Researcher: The target is inorganic diphosphatase from Phaeodactylibacter: MKNHWSFFFLALLIYSCQPEAAPADPDAYPARTPNGINVVVEIPAGTNIKIEYQKNSQRFEADQRDGKDRQIDFLPYPGNYGFIPSTQMDKAAGGDGDPLDVLLLCAALPTGTVVEARPIGSLQLIDEGELDTKVIAIPTDATLQTITPEDFTDFSIHYDGARHIIETWFLYYDGLGTNTFEGWLDESKTLALIAHYEQ

The starting nanobody, numbered sequentially like the target, is: DVQLVESGGGLVQAGGSLRLSCAASGFTFSDYRMYWGRQAPGKGREWVSFIFSRVPVGAYASSVKGRFTISRDNAKNTLYLQMNNLKPEDTALYYCAKDSDPNYSSDLDSWGQGTQVTVSS

Predicted structure:
């Protein structure tokens, strides 16, 4: 059977069933879009394996501890966890040198998904004397949205339970006393912080 | 009695520099994120920059990024704004402010009287 059309149709069916799966290079995405930010998903919501993007290998790999995949020994991630591409927290200014972290509030997305989101605020933590910012964002795609706060004030009033769950989760997920609470920023100051760290 | 007293404004030519200071009293300065804002004639207040309480990390409005630097000295209860490469569009009353809550950034509840910055073309 030398029919190239049959193989081509099968390949198209595979890609059409998995749109946006396996973007070519997460580092090629800019931090900002006209409607918000790009988010690269590392750890799907409801999972506990600490998957991280490895810039050198350009692969998503589970973090290793004592030769085993590192697992979060707490409740699973309360949202999709990842980063804003093309950002770096400056260690000289009290950051940790990594891209800005994001918790994306929607149902689980596959590792490696790049999705447009709107920041609604950010949780600021101190980890070993360094600022550790968790941007909290909502997908701009309405079909993905599970909560719809208009801004940080709306998030804090009508979704305050979610805000407290997120805050408490990040304070304790990596062990008692590991993180110190610094505070919350609203969405406008969160965008300013993102712009400050944009590469 | 929260008091925020700005100083260091003045008249400067475009391309010049100024350093603003804000002396704070009446609250535990080191507990609060601190802000610089400005108000140009006939316009509303606009935030310019803020700085965290426990780390020397600040952020800036896009109109001033790369030209302005916020800093603080918690031992002196003083907030600073270094303004370089000033433009006529930077002409405004500059004021410092504190958050209403050290843990929750949404509203600012205390303001200084301000210091005038005028940038001539």
């Amino acid at each position: 059977m030398k029919n190239h059309w049959s193989f081509f149709f099968l390949a198209l069916l595979i890609y059409s069933c998995q749109p946006e799966a396996a973007p070519a290079d997460p580092d090629a995405y800019p931090a900002r879009t006209p409607n918000g930010i790009n988010v690269v998903v590392e750890i799907p919501a409801g999972t506990n394996i600490k998957i991280e993007y490895q810039k050198n290998s350009q692969r998503f790999e589970a973090d290793q501890r004592d030769g085993k995949d590192r697992q979060i020994d707490f409740l699973p991630y309360p949202g999709n966890y990842g980063f804003i591409p093309s950002t770096q927290m400056d260690k000289a200014a009290g950051g940790d040198g990594d891209p800005l972290d994001v918790l994306l509030l929607c149902a689980a997305l596959p590792t490696g998904t790049v999705v447009e989101a709107r920041p609604i605020g950010s949780l600021q933590l101190i980890d070993e004397g360094e600022l550790d910012t968790k941007v909290i964002a909502i997908p701009t795609d309405a079909t993905l949205q599970t909560i719809t706060p208009e801004d940080f004030t709306d998030f804090s009033i009508h979704y305050d339970g979610a805000r407290h769950i997120i805050e408490t989760w990040f304070l304790y997920y990596d062990g008692l006393g590991t993180n110190t609470f610094e505070g919350w920023l609203d969405e406008s100051k969160t965008l300013a912080l993102i712009a400050h760290y944009e590469q | 009695d929260v008091q925020l007293v700005e100083s260091g404004g003045g008249l400067v030519q475009a391309g010049g520099s100024l350093r603003l200071s804000c002396a704070a009293s009446g609250f535990t300065f080191s507990d609060y994120r601190m802000y610089w804002g400005r108000q140009a004639p006939g316009k509303g207040r606009e935030w310019v920059s803020f700085i965290f309480s426990r780390v020397p990390v600040g952020a800036y409005a896009s109109s001033v990024k790369g030209r302005f630097t916020i800093s603080r000295d918690n031992a002196k209860n003083t907030l600073y704004l270094q303004m370089n490469n000033l433009k006529p569009e930077d002409t405004a009353l500059y004021y410092c402010a504190k958050d209403s809550d050290p843990n929750y950034s949404s509203d600012l509840d205390s303001w200084g009287q301000g210091t005038q910055v005028t940038v001539s073309s």

Modeller: All structures and outcomes here are computed predictions, not measurements.

Researcher: What does F52→V/R54→K do? In CDR2, F52 rests against target Q124, L131, E182, L185 and L193, and R54 forms a salt bridge with E182.

Modeller: This design is expected to be a much weaker binder than the start, with no reliable placement. Valine may leave the ring's space unfilled, but either change could be responsible.

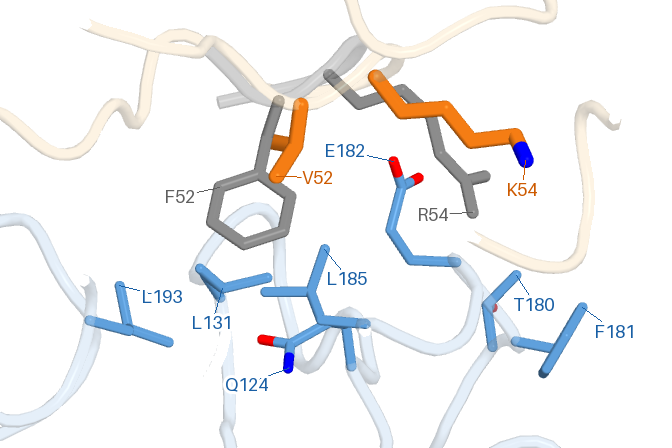
F52→V/R54→K near target Q124, L131 and E182, with old side chains gray, new ones orange and target residues blue. Each close-up shows one of several predicted models, with close polar atoms joined by dashes; only those that persist from model to model count as bonds in the text.

Researcher: And F50→W/Y104→E/S105→T? F50 in CDR2 touches target L185 and K189. In CDR3, Y104 touches target F152, while S105 meets L185 and shares a backbone hydrogen bond with W184.

Modeller: A weaker binder is expected. W50 adds target L193 and T105 bonds to D186's backbone, but E104 has no lasting partner and backbone bonds to W184 disappear. Those losses may outweigh the gains.

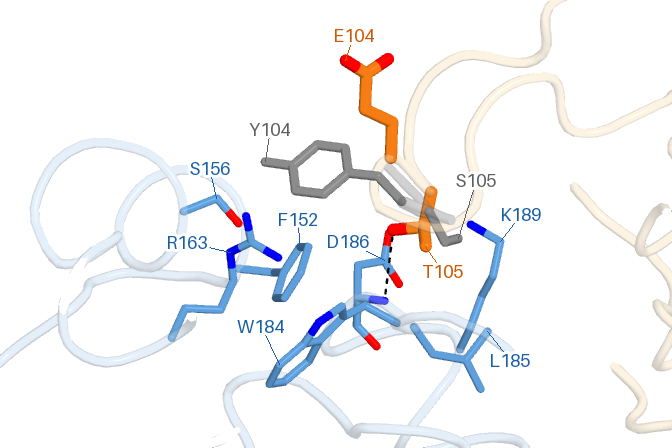
Y104→E/S105→T near target F152, W184 and D186.

Researcher: What about F50→E alone, beside target L185 and K189?

Modeller: It is expected to be a much weaker binder, and its position is unresolved. Glutamate could in principle pair with K189, but this spot probably needs a broad nonpolar surface.

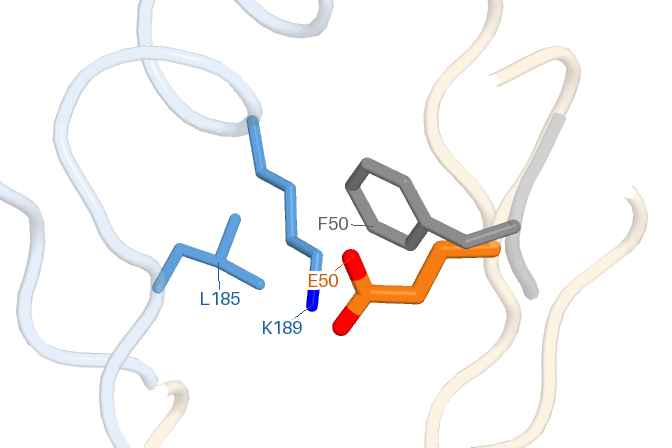
F50→E with target L185 and K189.

Researcher: How about F52→V/V57→W/A59→Y in CDR2? F52 and V57 share target L131, V57 also touches G94, and A59 meets A192 and L193.

Modeller: We should expect a much weaker binder. No dependable complex emerges. Losing one ring may leave a gap while the new rings crowd their neighbours.

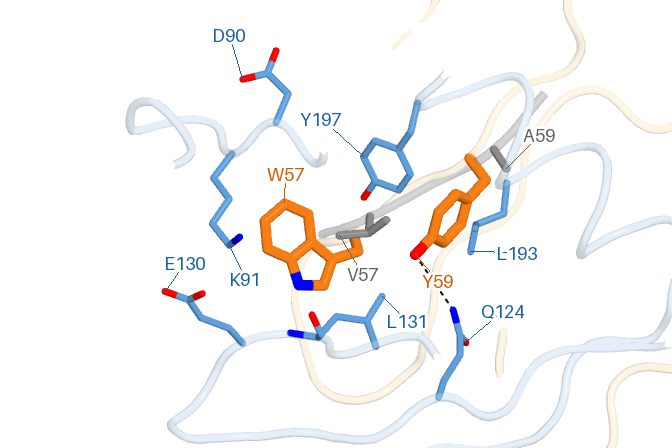
V57→W/A59→Y near target L131, L193 and Y197.

Researcher: What if R54→E reverses the charge paired with target E182?

Modeller: That is expected to be a much weaker binder, without a settled orientation. Repulsion between the two glutamates is a plausible cause. The start remains the current lead.

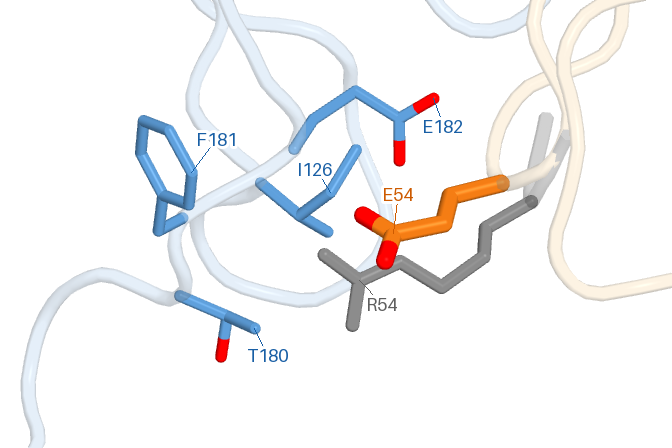
R54→E overlaid on the earlier pose, near target I126 and E182.

Researcher: And D101→N, at a CDR3 position without a persistent target contact?

Modeller: This is expected to be a stronger binder and becomes the current lead. N101 also lacks a partner, but binder P102 takes over from N103 in touching target F181 and bonding to W184's backbone. Removing the charge may let the loop settle differently.

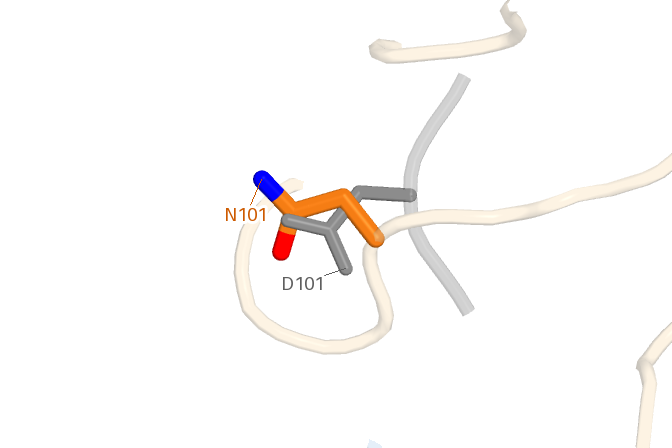
D101→N, with no target residue close enough to draw.

Researcher: What does A59→S do where alanine sits against target A192 and L193?

Modeller: A much weaker binder is expected. Serine trades those contacts for target H196, and binder R33 loses a hydrogen bond to target W184's backbone. A hydroxyl probably suits this nonpolar patch poorly.

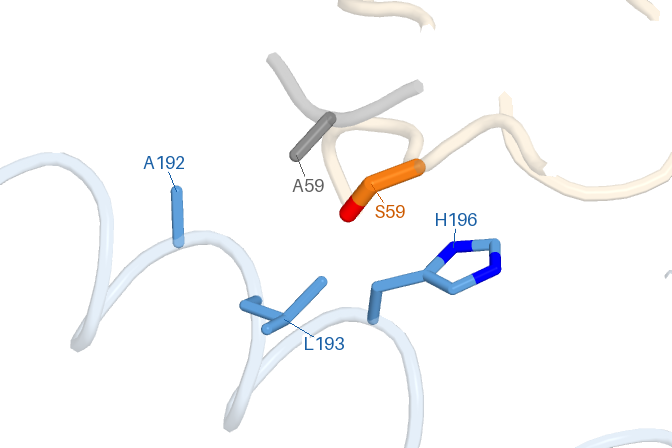
A59→S with target A192, L193 and H196.

Researcher: How does Y32→H/N103→I fare? Y32 in CDR1 has no regular partner, while N103's backbone bonds to target R163.

Modeller: It is expected to be a stronger binder, so both changes carry forward. I103 lies against R163, perhaps using its hydrocarbon stretch, and binder R33 replaces R54 in the salt bridge to target E182. Neither change can be credited alone.

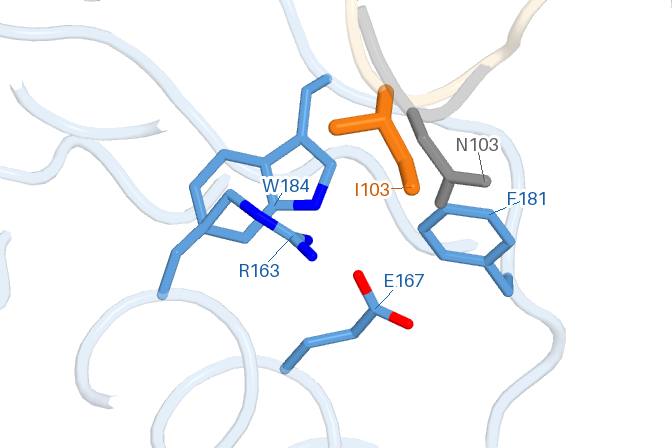
N103→I near target R163, E167 and W184.

Researcher: And V57→L, where valine now touches target A93 and L131?

Modeller: It is expected to be about as strong a binder, so the current lead stays. Leucine reaches target L193 and H196 instead, apparently an even trade.

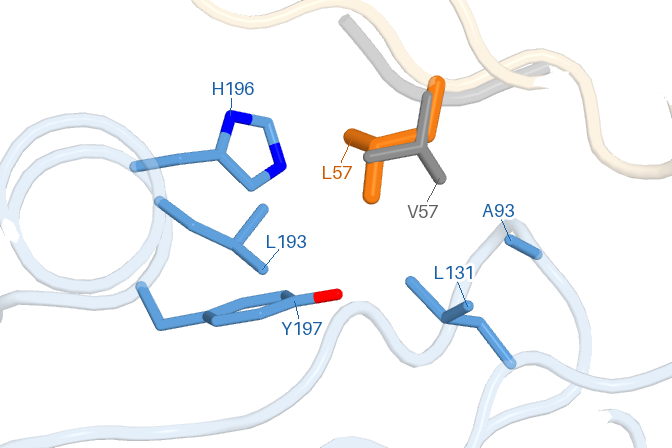
V57→L among target A93, L131, L193 and H196.

Researcher: What about R33→N/F52→E? R33 in CDR1 holds target E182 and W184's backbone, and F52 covers Q124, L131, E182 and L193.

Modeller: The expectation is a much weaker binder, with no trustworthy arrangement. Removing a positive charge and swapping a ring for an acid beside E182 probably harms both charge pairing and packing.

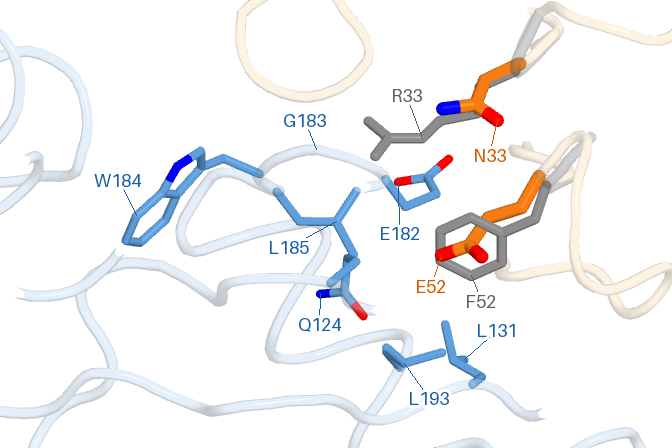
R33→N/F52→E overlaid on the earlier pose, near target L131, E182 and W184.

Researcher: What follows from G58→A/S105→E/L108→S? G58 in CDR2 grazes target H196. In CDR3, S105 contacts target L185, K189 and D186's backbone, while L108 has no stable contact.

Modeller: This design is expected to be a stronger binder and becomes the current lead. A58's backbone bonds to H196, while E105 and S108 hold nothing steadily. Binder D99 gains a salt bridge with target K189, and binder P102 exchanges its earlier contacts for packing against target F152 and W184. This rearrangement may explain the gain, though no change is isolated.

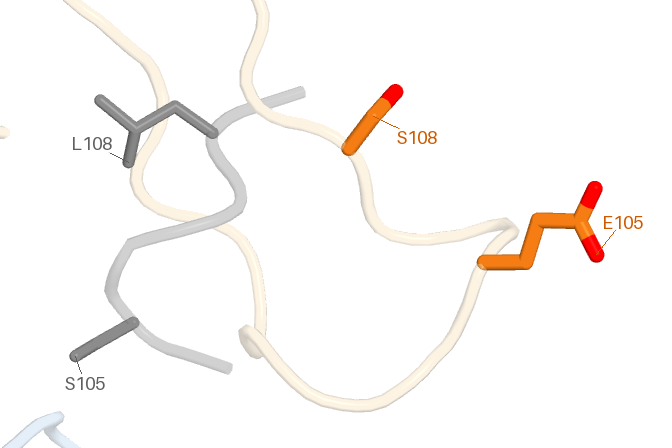
S105→E/L108→S, with the old binder overlaid on the new pose and no target residue close enough to draw.

Researcher: And R33→W/F52→L/D99→N? R33 and CDR3's D99 pair with target E182 and K189 respectively, and F52 covers the patch around L131.

Modeller: It is expected to be a much weaker binder. W33 lies across target Q124, E182, G183 and L185, L52 keeps only L131, and N99 disengages. Although binder R54 regains E182, that seems insufficient to replace the lost salt bridges and ring.

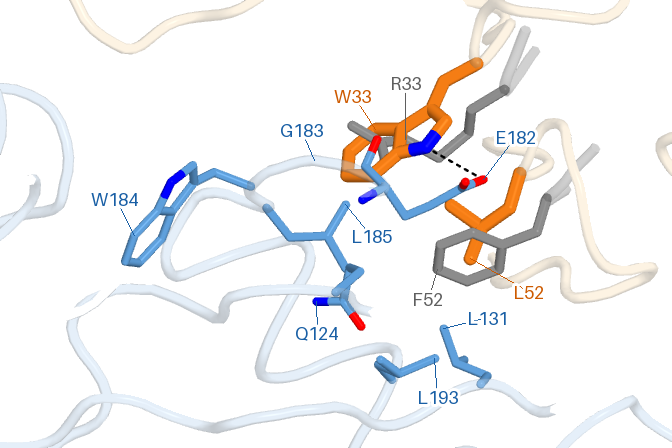
R33→W/F52→L near target Q124, L131, E182 and L185.

Researcher: Does S100→N matter, at a CDR3 position with no consistent target partner?

Modeller: A binder of similar strength is expected, and the current lead stays. N100 finds no partner either. Binder D99 loses its bridge to target K189, suggesting that this pairing is dispensable.

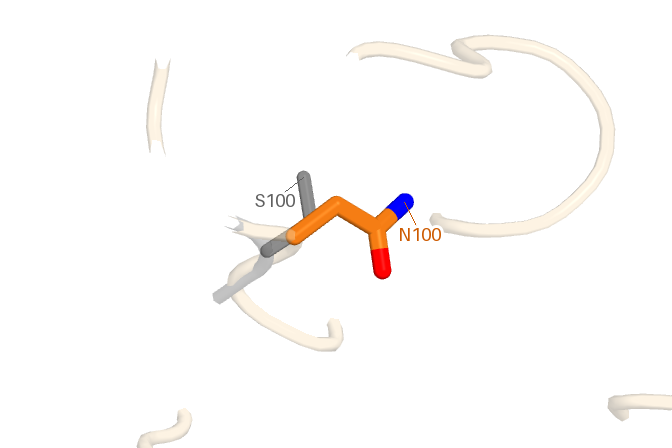
S100→N, with no target residue near enough to show.

Researcher: What about F52→K alone, against target Q124, L131, E182 and L193?

Modeller: That is expected to be a much weaker binder, and it cannot be placed reliably. Despite the nearby acid, a flexible charged chain apparently cannot replace the flat hydrophobic ring.

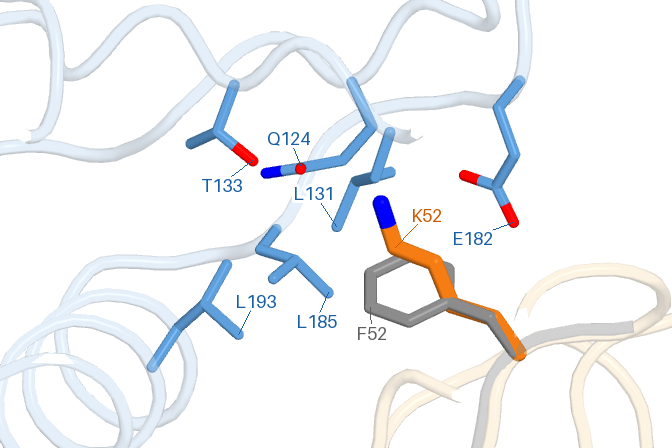
F52→K overlaid on the earlier pose, near target Q124, L131, E182 and L193.

Researcher: And A58→T/N101→I? A58's backbone bonds to target H196, while N101 brushes F181, G183 and W184.

Modeller: We should expect a much weaker binder. No clear binding geometry emerges, so contacts cannot explain it. Both new side chains branch near the backbone and might distort their loops.

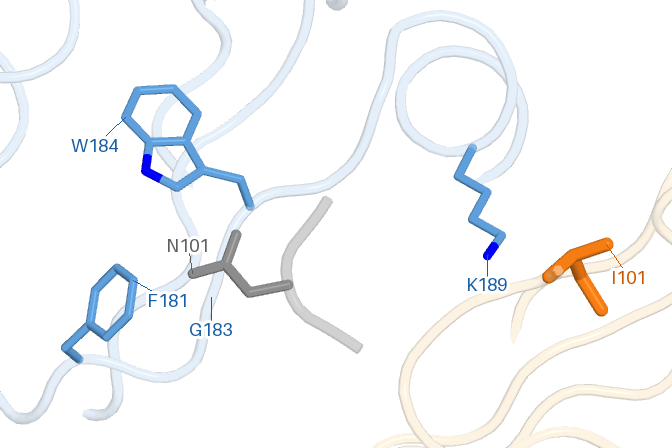
N101→I overlaid on the earlier pose, near target F181, G183 and W184.

Researcher: How about Y35→Q/F52→H/V55→N? Y35 in CDR1 skims target K189, F52 occupies its patch around L131, and V55 in CDR2 touches E130 and L131.

Modeller: This is expected to be a much weaker binder. Q35 and H52 hydrogen-bond to target K189 and E182 respectively, but H52 misses L193, N55 makes only glancing contact, and binder R33 loses its salt bridge. The added polar bonds seem a poor exchange.

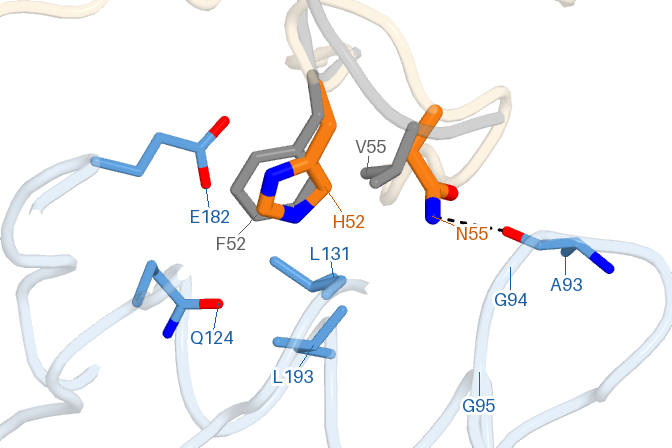
F52→H/V55→N near target L131, E182 and L193.

Researcher: What does R33→K/Y104→M do? R33 engages target E182, W184 and L185, while Y104 lightly touches R163, H164 and E167.

Modeller: A much weaker binder is expected. K33 bonds only to E182's backbone, M104 grazes target I157, and binder A58 and D99 lose their bonds. Lysine may lack arginine's reach and spread of hydrogen bonds, though Y104→M could contribute.

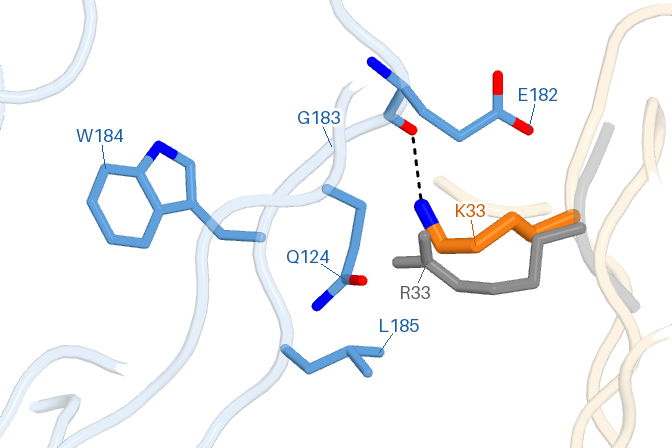
R33→K near target E182, W184 and L185.

Researcher: Which design is best overall?

Modeller: The one carrying Y32→H/G58→A/D101→N/N103→I/S105→E/L108→S. It is expected to be a much stronger binder than the start, with a confidently predicted interface: DVQLVESGGGLVQAGGSLRLSCAASGFTFSDHRMYWGRQAPGKGREWVSFIFSRVPVAAYASSVKGRFTISRDNAKNTLYLQMNNLKPEDTALYYCAKDSNPIYESDSDSWGQGTQVTVSS

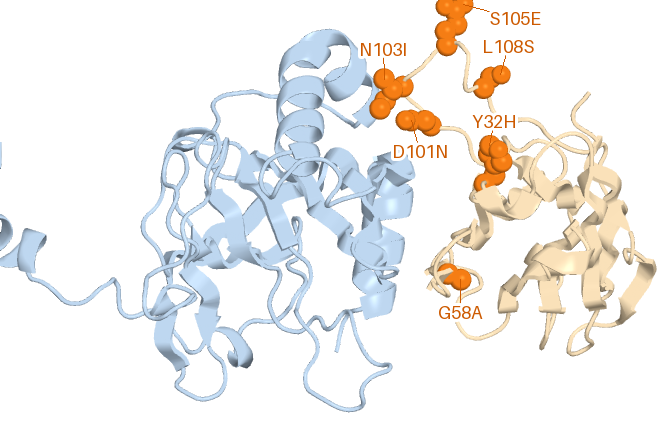
The final complex, target pale blue and binder pale orange, with side chains that differ from the start as orange spheres.

Researcher: What does this target want from a binder?

Modeller: The predictions favor a hydrophobic centre, with binder F52 over target Q124, L131, E182 and L193, and binder F50 over L185 and K189. Around it, binder V55 and V57 cover target L131, while small A59 and framework W47 meet target A192.

They also favor arginine at binder position 33, linking target E182 with W184's backbone, and a small residue at 58 whose backbone reaches target H196. In CDR3 they prefer neutral N101 to aspartate, with nonpolar P102 and I103 against target F152, W184 and R163. Several of these preferences rest on combined changes.

The clearest things to avoid, each supported by a single change, are glutamate at binder positions 50 or 54, lysine at 52 and serine at 59.